The starting design is a 71-residue minibinder of two helices, set against a DUF1878 family protein from Planococcaceae.

Target sequence: MVREFQKVMNELVERRIEEVINSKEFVSYNEILDHDLDEKLKQLKQFDSDEAKMNALSDLKDNIFEQVFSQTNIAYKTGFNDAFILAVDMFVMPKKI

Starting binder sequence: SFFSFFSFFLFYYLYLFLKKFNEKMEEKALKRVRETNGDDPEVIKLVKSVFKPGEEYSEKLVEKSFKKLTS

The two are predicted to dock like this:
Amino acid sequence: MVREFQKVMNELVERRIEEVINSKEFVSYNEILDHDLDEKLKQLKQFDSDEAKMNALSDLKDNIFEQVFSQTNIAYKTGFNDAFILAVDMFVMPKKI
Amino acid sequence: SFFSFFSFFLFYYLYLFLKKFNEKMEEKALKRVRETNGDDPEVIKLVKSVFKPGEEYSEKLVEKSFKKLTS
Repeated sequence: MVREFQKVMNELVERRIEEVINSKEFVSYNEILDHDLDEKLKQLKQFDSDEAKMNALSDLKDNIFEQVFSQTNIAYKTGFNDAFILAVDMFVMPKKI
Repeated sequence: SFFSFFSFFLFYYLYLFLKKFNEKMEEKALKRVRETNGDDPEVIKLVKSVFKPGEEYSEKLVEKSFKKLTS
């Protein structure tokens, strides 16, 4: 029973996440972040010194943190709206027939 | 009670959404790392540290909470 509920919730959430990540808004935004990530990764290929390597790794870390914060903000807003609408629809305003 | 189910559903959906979304984003980031830098363990470790969690621990806590709520 707990596994059945978790299974249904997992499938619902997976479907909704796929819709978000394939949306025009997210795809357009993510292309910018992916490009910046690719540039940072290319900077890691060769270094003249340990200091240059440490600076490049720090830049990569900052880039990834910024991406996570931005994407998590989108995910939090979307997930909260979904959860609230579903909870209201199920418990407060059931479908009229 | 009604408020318990409403709050649990809201929290569980949001928790699950954020967890799985973060997993998807980590998967995409690691794929890009492997395409550009191969299996560089320092870069892979850095990426994983940003997406880090206690995810397994949190999942078990949610499962235990759900069982108590429904028992």

The binder's long first helix lays aromatic and leucine side chains along the target's helices, running from target Phe91 past Ala83 and Val13 toward Leu41. Its second helix meets the target around Leu57 to Val68. All structures and outcomes here come from computation, with no experimental measurement behind them. Each variant is compared with the parent, the best design up to that point, and mutations are always in the binder.

## Variant 1: positions 6 and 36

In p.Phe6Met/p.Thr36Gln, the original ring lies against target Phe84, Ala87, Val88 and Phe91, and the threonine against target Leu41. The calculation has no real preference, and the parent stays. The binder shifts: Met6 meets target Phe80, Ala83 and Phe84, while Gln36 makes only glancing contact. Binder Phe2 takes over much of the vacated patch, which may compensate.

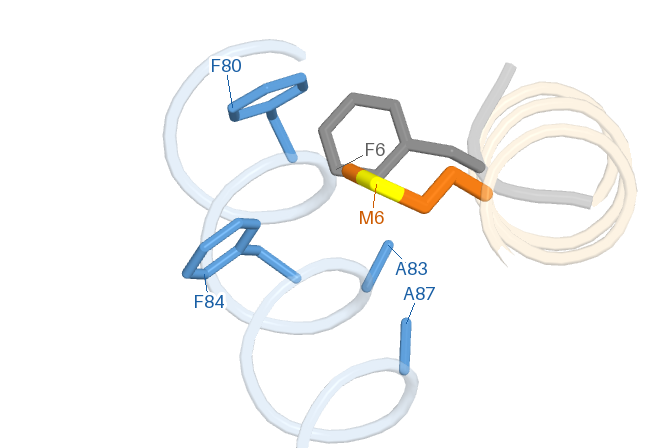
p.Phe6Met beside target Phe80, Ala83, Phe84 and Ala87, with the old binder overlaid on the new pose (old side chain gray, new orange, target residues blue). These views use one predicted model apiece and draw its polar contacts as dashes; some don't hold up in repeat predictions, and the text doesn't count them.

## Variant 2: positions 6 and 13

p.Phe6Leu/p.Tyr13Phe alters the same ring and a tyrosine that packs among target Met9, Val13, Ala83 and Leu86 while hydrogen-bonding to Asp82. The pair is disfavored by the calculation. Leu6 only grazes its patch, and Phe13 keeps its packing but has no hydroxyl for the bond. Either loss could be responsible.

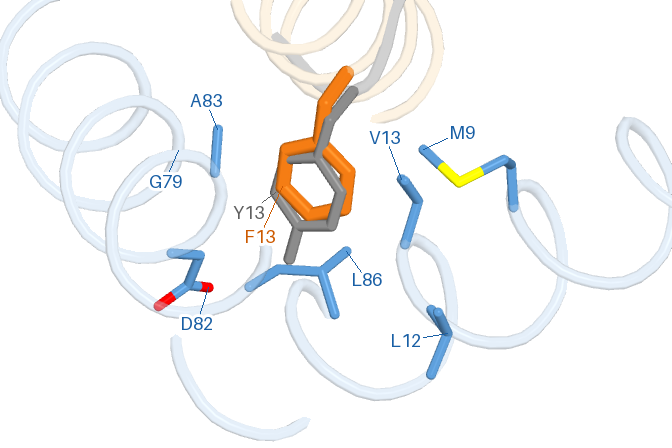
p.Tyr13Phe among target Met9, Val13, Asp82, Ala83 and Leu86.

## Variant 3: positions 17 and 63

Binder Phe17 sits among target Val13, Arg16, Ile17, Ala75, Thr78 and Gly79, whereas binder Glu63 merely brushes target Gln6. The calculation strongly disfavors p.Phe17Lys/p.Glu63Phe. No reliable binding arrangement emerges. Putting a charge into a largely nonpolar pocket is the likelier cause, though the mutations are not separated.

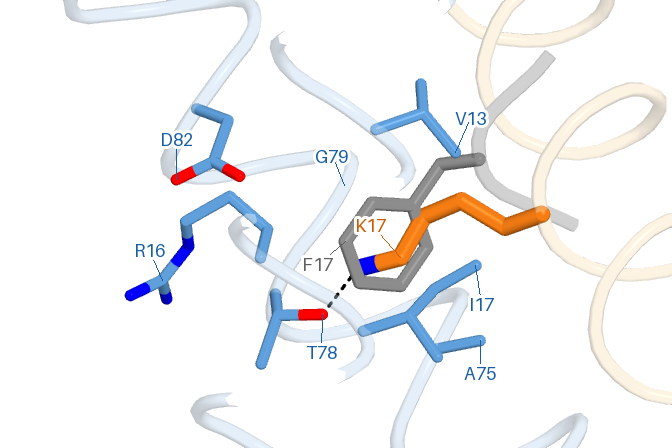
p.Phe17Lys with target Val13, Arg16, Ile17, Ala75 and Gly79.

## Variant 4: positions 14 and 46

p.Leu14Ala/p.Leu46Lys replaces two leucines, the first touching target Tyr76, Gly79 and Phe80, the second target Leu57, Leu60 and Lys61. This variant is disfavored. Ala14 hardly reaches the target, and Lys46 retains only target Lys61, a like charge. Thinner nonpolar packing probably contributes.

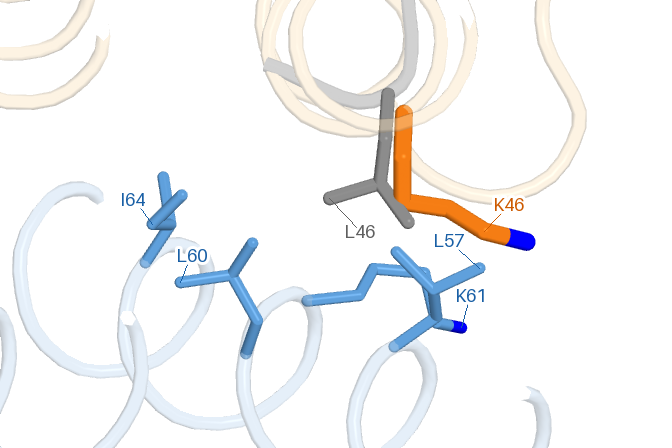
p.Leu46Lys near target Leu57, Leu60, Lys61 and Ile64.

## Variant 5: positions 10 and 43

Both mutations in p.Leu10Phe/p.Val43Leu add bulk, where Leu10 meets target Phe80, Ala83 and Phe84 and Val43 meets target Leu44. The calculation disfavors the result. Leu43 keeps the same partner, but Phe10 moves toward target Tyr76 and Gly79, and binder Phe6 and Phe9 lose contacts. The ring may fit the leucine's space poorly.

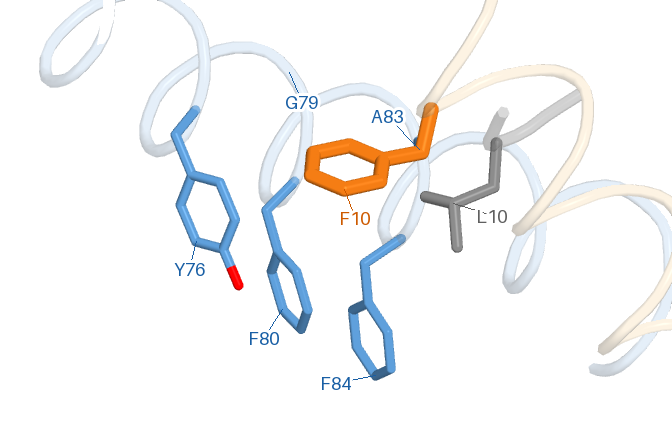
p.Leu10Phe beside target Tyr76, Gly79, Phe80, Ala83 and Phe84.

## Variant 6: positions 36 and 42

Binder Thr36 rests on target Leu41, and binder Glu42 forms a salt bridge with target Lys53. Their replacement, p.Thr36Leu/p.Glu42Trp, is disfavored by the calculation. The model cannot place this binder with confidence, so contacts offer no explanation. Tryptophan does trade a charged partner for considerable bulk.

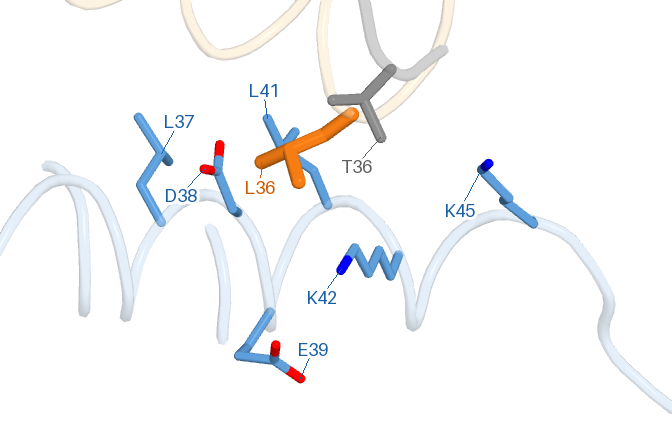
p.Thr36Leu, overlaid on the parent's pose, near target Leu37, Asp38, Leu41 and Lys42.

## Variant 7: positions 10 and 16

p.Leu10Asp/p.Leu16Lys puts charges in place of the leucine at target Phe80, Ala83 and Phe84 and the one at target Met9, Asn10 and Val13. The calculation disfavors it, and the pose is uncertain. Charged groups give up water at a cost, which these mostly nonpolar surfaces probably cannot repay.

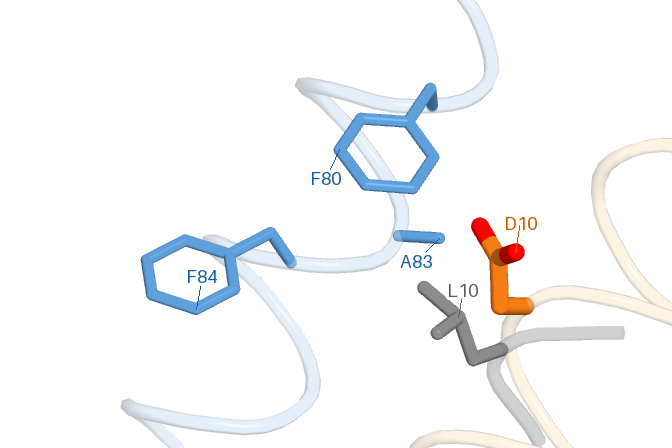
p.Leu10Asp with target Phe80, Ala83 and Phe84.

## Variant 8: positions 36 and 67

p.Thr36Lys/p.Lys67Met changes the threonine on target Leu41 and a lysine with no lasting target contact. Neither variant nor parent is favored, so the parent remains. Lys36 lies along target Asp38 and Leu41, Met67 stays unengaged, and binder Asn37 loses its hydrogen bond to the target backbone. Position 36 evidently accommodates a long polar side chain.

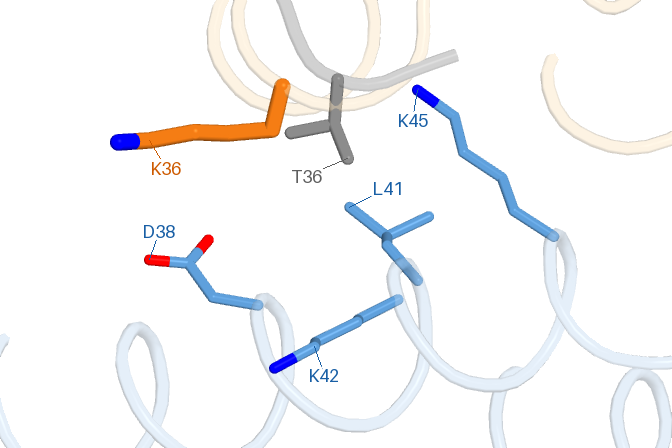
p.Thr36Lys beside target Asp38, Leu41, Lys42 and Lys45.

## Variant 9: positions 9 and 46

Binder Phe9 spans target Met9, Leu86, Ala87, Met90 and Phe91, and binder Leu46 covers target Leu57, Leu60 and Lys61. With p.Phe9Trp/p.Leu46Asp, the design is disfavored. The pose shifts, Trp9 leaves target Ala87, Met90 and Phe91 for Val13 and Ala83, and Asp46 forms a salt bridge with target Lys53. That bridge apparently cannot offset the disturbed packing.

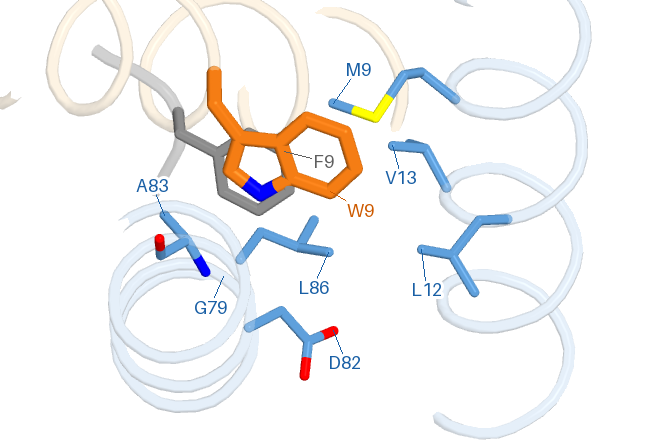
p.Phe9Trp near target Met9, Val13, Ala83 and Leu86, with the old binder overlaid on the new pose.

## Variant 10: positions 17 and 46

p.Phe17Tyr/p.Leu46Asn adds a hydroxyl to the ring between target Val13 and Gly79 and makes the leucine at target Leu57, Leu60 and Lys61 polar. The calculation rates it about level with the parent, which is kept. In a shifted pose, Tyr17 packs against target Ile17 and Ala75 and hydrogen-bonds to Gln71, while Asn46 touches only target Leu57. Keeping a large ring may explain the tolerance, and Leu46 appears replaceable in this setting.

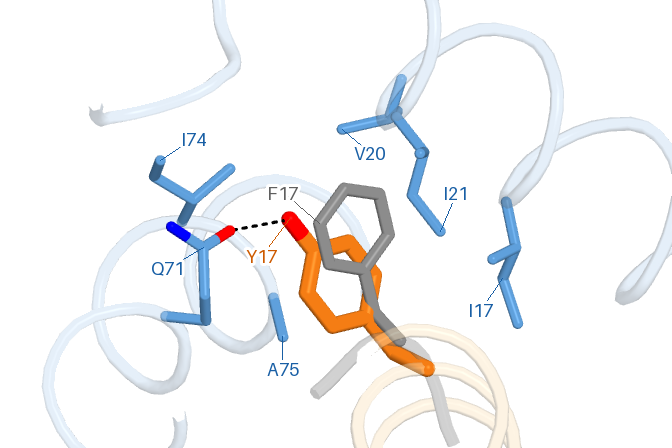
p.Phe17Tyr beside target Ile17, Gln71 and Ala75, with the old binder overlaid on the new pose.

## Variant 11: positions 17 and 20

p.Phe17Val/p.Lys20Asn shortens that same ring-bearing residue and a lysine that lies along target Asn10 and Val13 and pairs with Glu14. It is heavily disfavored by the calculation. No dependable pose is found. Shrinking two neighboring side chains plausibly leaves a gap around target Val13.

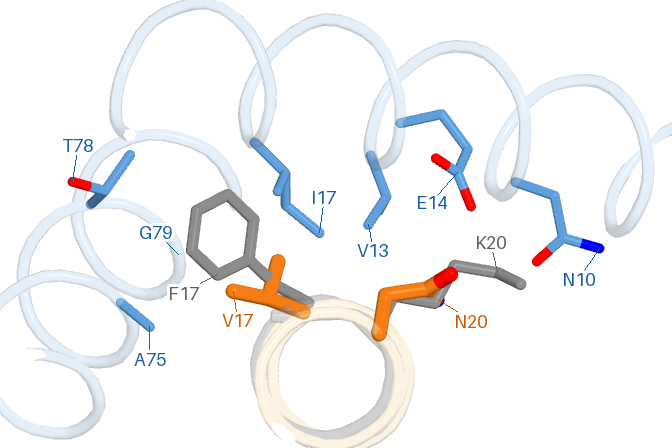
p.Phe17Val/p.Lys20Asn with target Asn10, Val13, Glu14, Ile17 and Ala75.

## Variant 12: positions 29 and 37

Binder Ala29 has no persistent target contact, while binder Asn37 touches target Leu41 and hydrogen-bonds to its backbone. p.Ala29Met/p.Asn37Leu is favored by the calculation and becomes the parent. Met29 reaches target Leu37 and Ile64, and the binder's new Leu37 lies against target Leu41, Leu44 and Lys45. The added nonpolar coverage seems to outweigh the lost bond, though neither mutation can be credited alone.

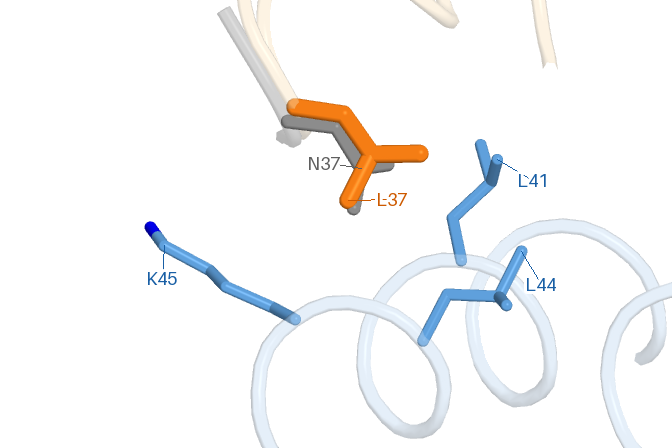
p.Asn37Leu against target Leu41, Leu44 and Lys45.

## Variant 13: positions 17 and 42

p.Phe17Thr/p.Glu42Trp replaces the ring between target Val13 and Gly79 and the glutamate that pairs with target Lys53 and now touches Leu57. The calculation disfavors this by a wide margin. Thr17 contacts only target Gly79, Trp42 keeps only target Leu57, and binder Tyr13 loses its hydrogen bond. An underfilled pocket may loosen its neighbors, although Trp42 could share the cost.

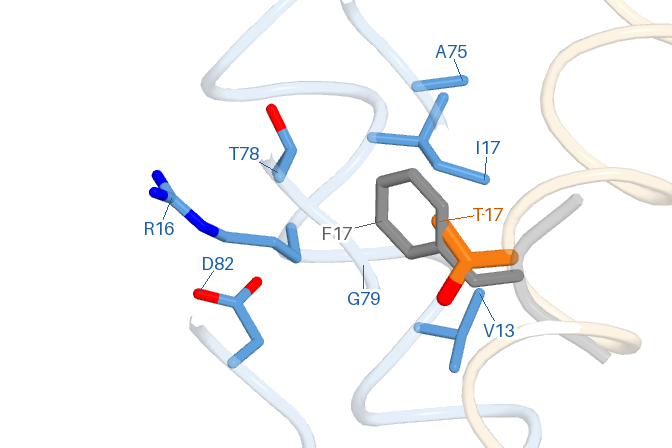
p.Phe17Thr among target Val13, Arg16, Ile17, Ala75 and Gly79.

## Variant 14: positions 18 and 42

p.Leu18Ile/p.Glu42Lys reshapes a leucine on target Ala75 and Tyr76 and reverses the charge facing target Lys53. The calculation is essentially indifferent, and the parent stands. Ile18 keeps both partners, while Lys42 just skims target Leu57. The salt bridge therefore looks dispensable, suggesting that its loss alone does not explain the Trp42 variants.

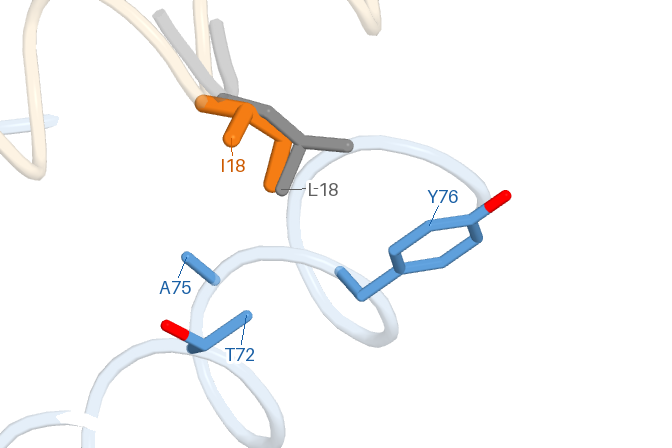
p.Leu18Ile beside target Thr72, Ala75 and Tyr76.

## Variant 15: positions 6 and 46

In the current parent, Phe6 covers target Phe84, Ala87, Val88, Phe91 and Val92, and Leu46 touches target Lys61. p.Phe6Met/p.Leu46Thr is disfavored. Thr46 contacts target Leu57 and Lys61, but Met6 retains only target Ala87. Unlike in variant 1, binder Phe2 does not step in, which may account for the different result.

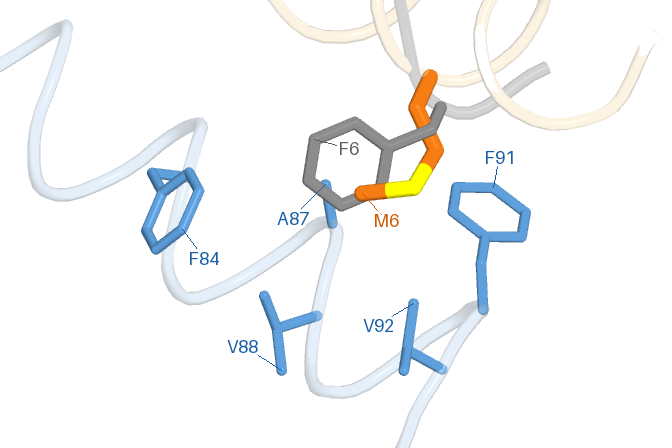
p.Phe6Met near target Phe84, Ala87, Val88, Phe91 and Val92.

## Variant 16: positions 16 and 17

p.Leu16Lys/p.Phe17His changes adjacent residues that both touch target Val13, the leucine also meeting Met9 and Asn10, the ring Ile17, Ala75 and Gly79. The calculation disfavors the combination. His17 hydrogen-bonds to target Thr78 and the Ala75 backbone but loses Val13 and Arg16, Lys16 makes little contact, and binder Tyr13 loses its bond. The new polar interactions seem insufficient to replace what is lost.

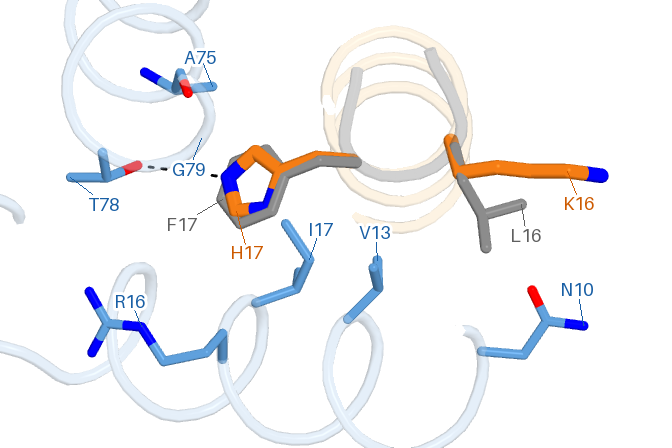
p.Leu16Lys/p.Phe17His with target Asn10, Val13, Ile17, Ala75 and Thr78.

## Variant 17: positions 20 and 53

Binder Lys20 packs along target Asn10, Val13 and Glu14, forming a salt bridge with the last, and binder Pro53 has no regular target contact. The calculation strongly favors p.Lys20Met/p.Pro53Val, which becomes the parent. Met20 preserves the packing without the charge, Val53 meets target Phe65, and binder Tyr57 gains target Phe69 and Thr72. Proline lacks a backbone NH, so removing it may help the second helix settle against the target, but Met20 may contribute too.

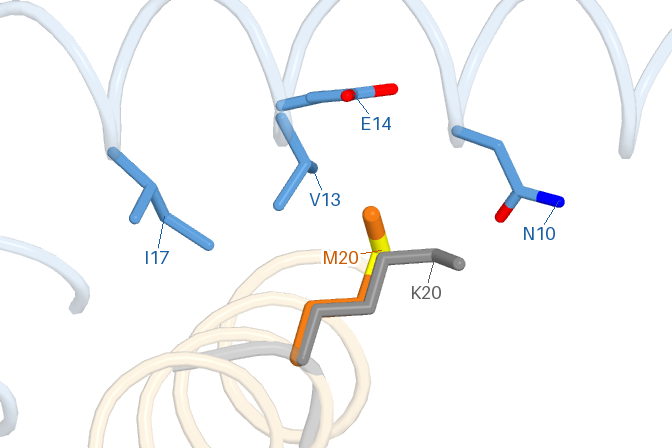
p.Lys20Met along target Asn10, Val13, Glu14 and Ile17.

## Variant 18: positions 22 and 32

p.Asn22His/p.Arg32Lys alters an asparagine that grazes target Thr72 and an arginine that touches target Leu37, forms salt bridges with Asp34 and Asp38, and hydrogen-bonds to the Asp34 backbone. It is neither favored nor disfavored, and the parent is retained. His22 packs against and hydrogen-bonds to target Thr72, while Lys32 keeps only the Asp38 bridge. Gain and loss may cancel.

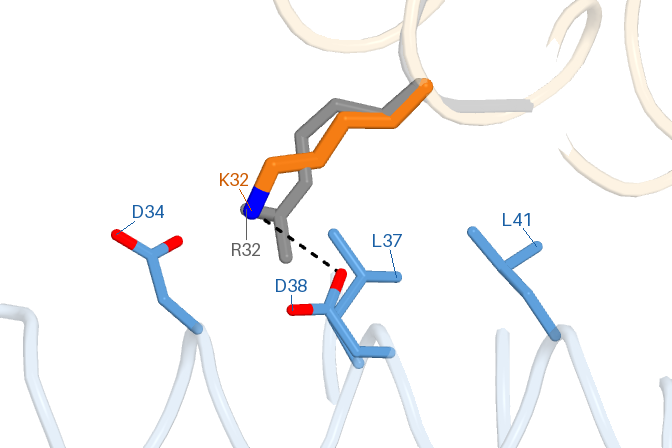
p.Arg32Lys near target Asp34, Leu37, Asp38 and Leu41.

## The resulting design

The best design is variant 17, carrying p.Lys20Met/p.Ala29Met/p.Asn37Leu/p.Pro53Val. The calculation strongly favors it over the start, and its interface is predicted with confidence.

Final binder sequence: SFFSFFSFFLFYYLYLFLKMFNEKMEEKMLKRVRETLGDDPEVIKLVKSVFKVGEEYSEKLVEKSFKKLTS

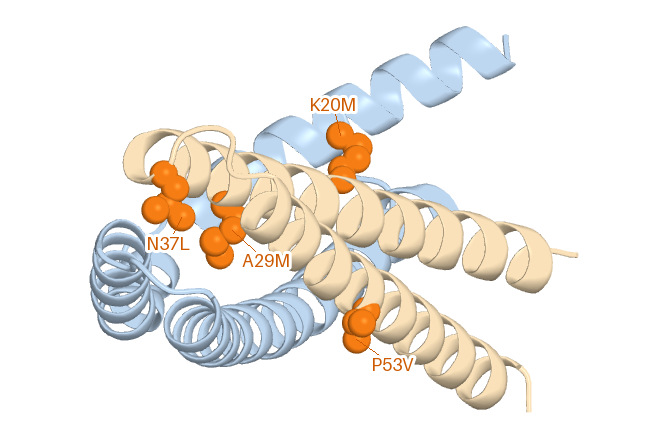
The final complex, with the target pale blue, the binder pale orange and the side chains that differ from the start as orange spheres.

## What this target wants

The predictions favor a continuous nonpolar face on the binder's first helix: phenylalanines at 6 and 9 against the target stretch from Phe84 to Phe91, leucines at 10, 14 and 16, and Tyr13 reaching target Asp82. Position 17 appears to need a large aromatic ring, with phenylalanine retained and tyrosine tolerated.

They also favor extending that face, with Met20 along target Val13, Met29 and Leu37 at the target's leucine-rich patch, and Val53 in place of proline against target Phe65. In the final model, the second helix continues along the target through Tyr57, Leu61, Ser65 and Leu69. Since mutations came in pairs, these individual preferences remain inferences.

Binder positions 18, 22, 32, 36 and 42 each tolerate some substitution, and no salt bridge is shown to be essential. The predictions argue against small or charged residues in the central nonpolar face, larger side chains at 9 and 10, tryptophan at 42, and giving up close packing to gain a polar contact.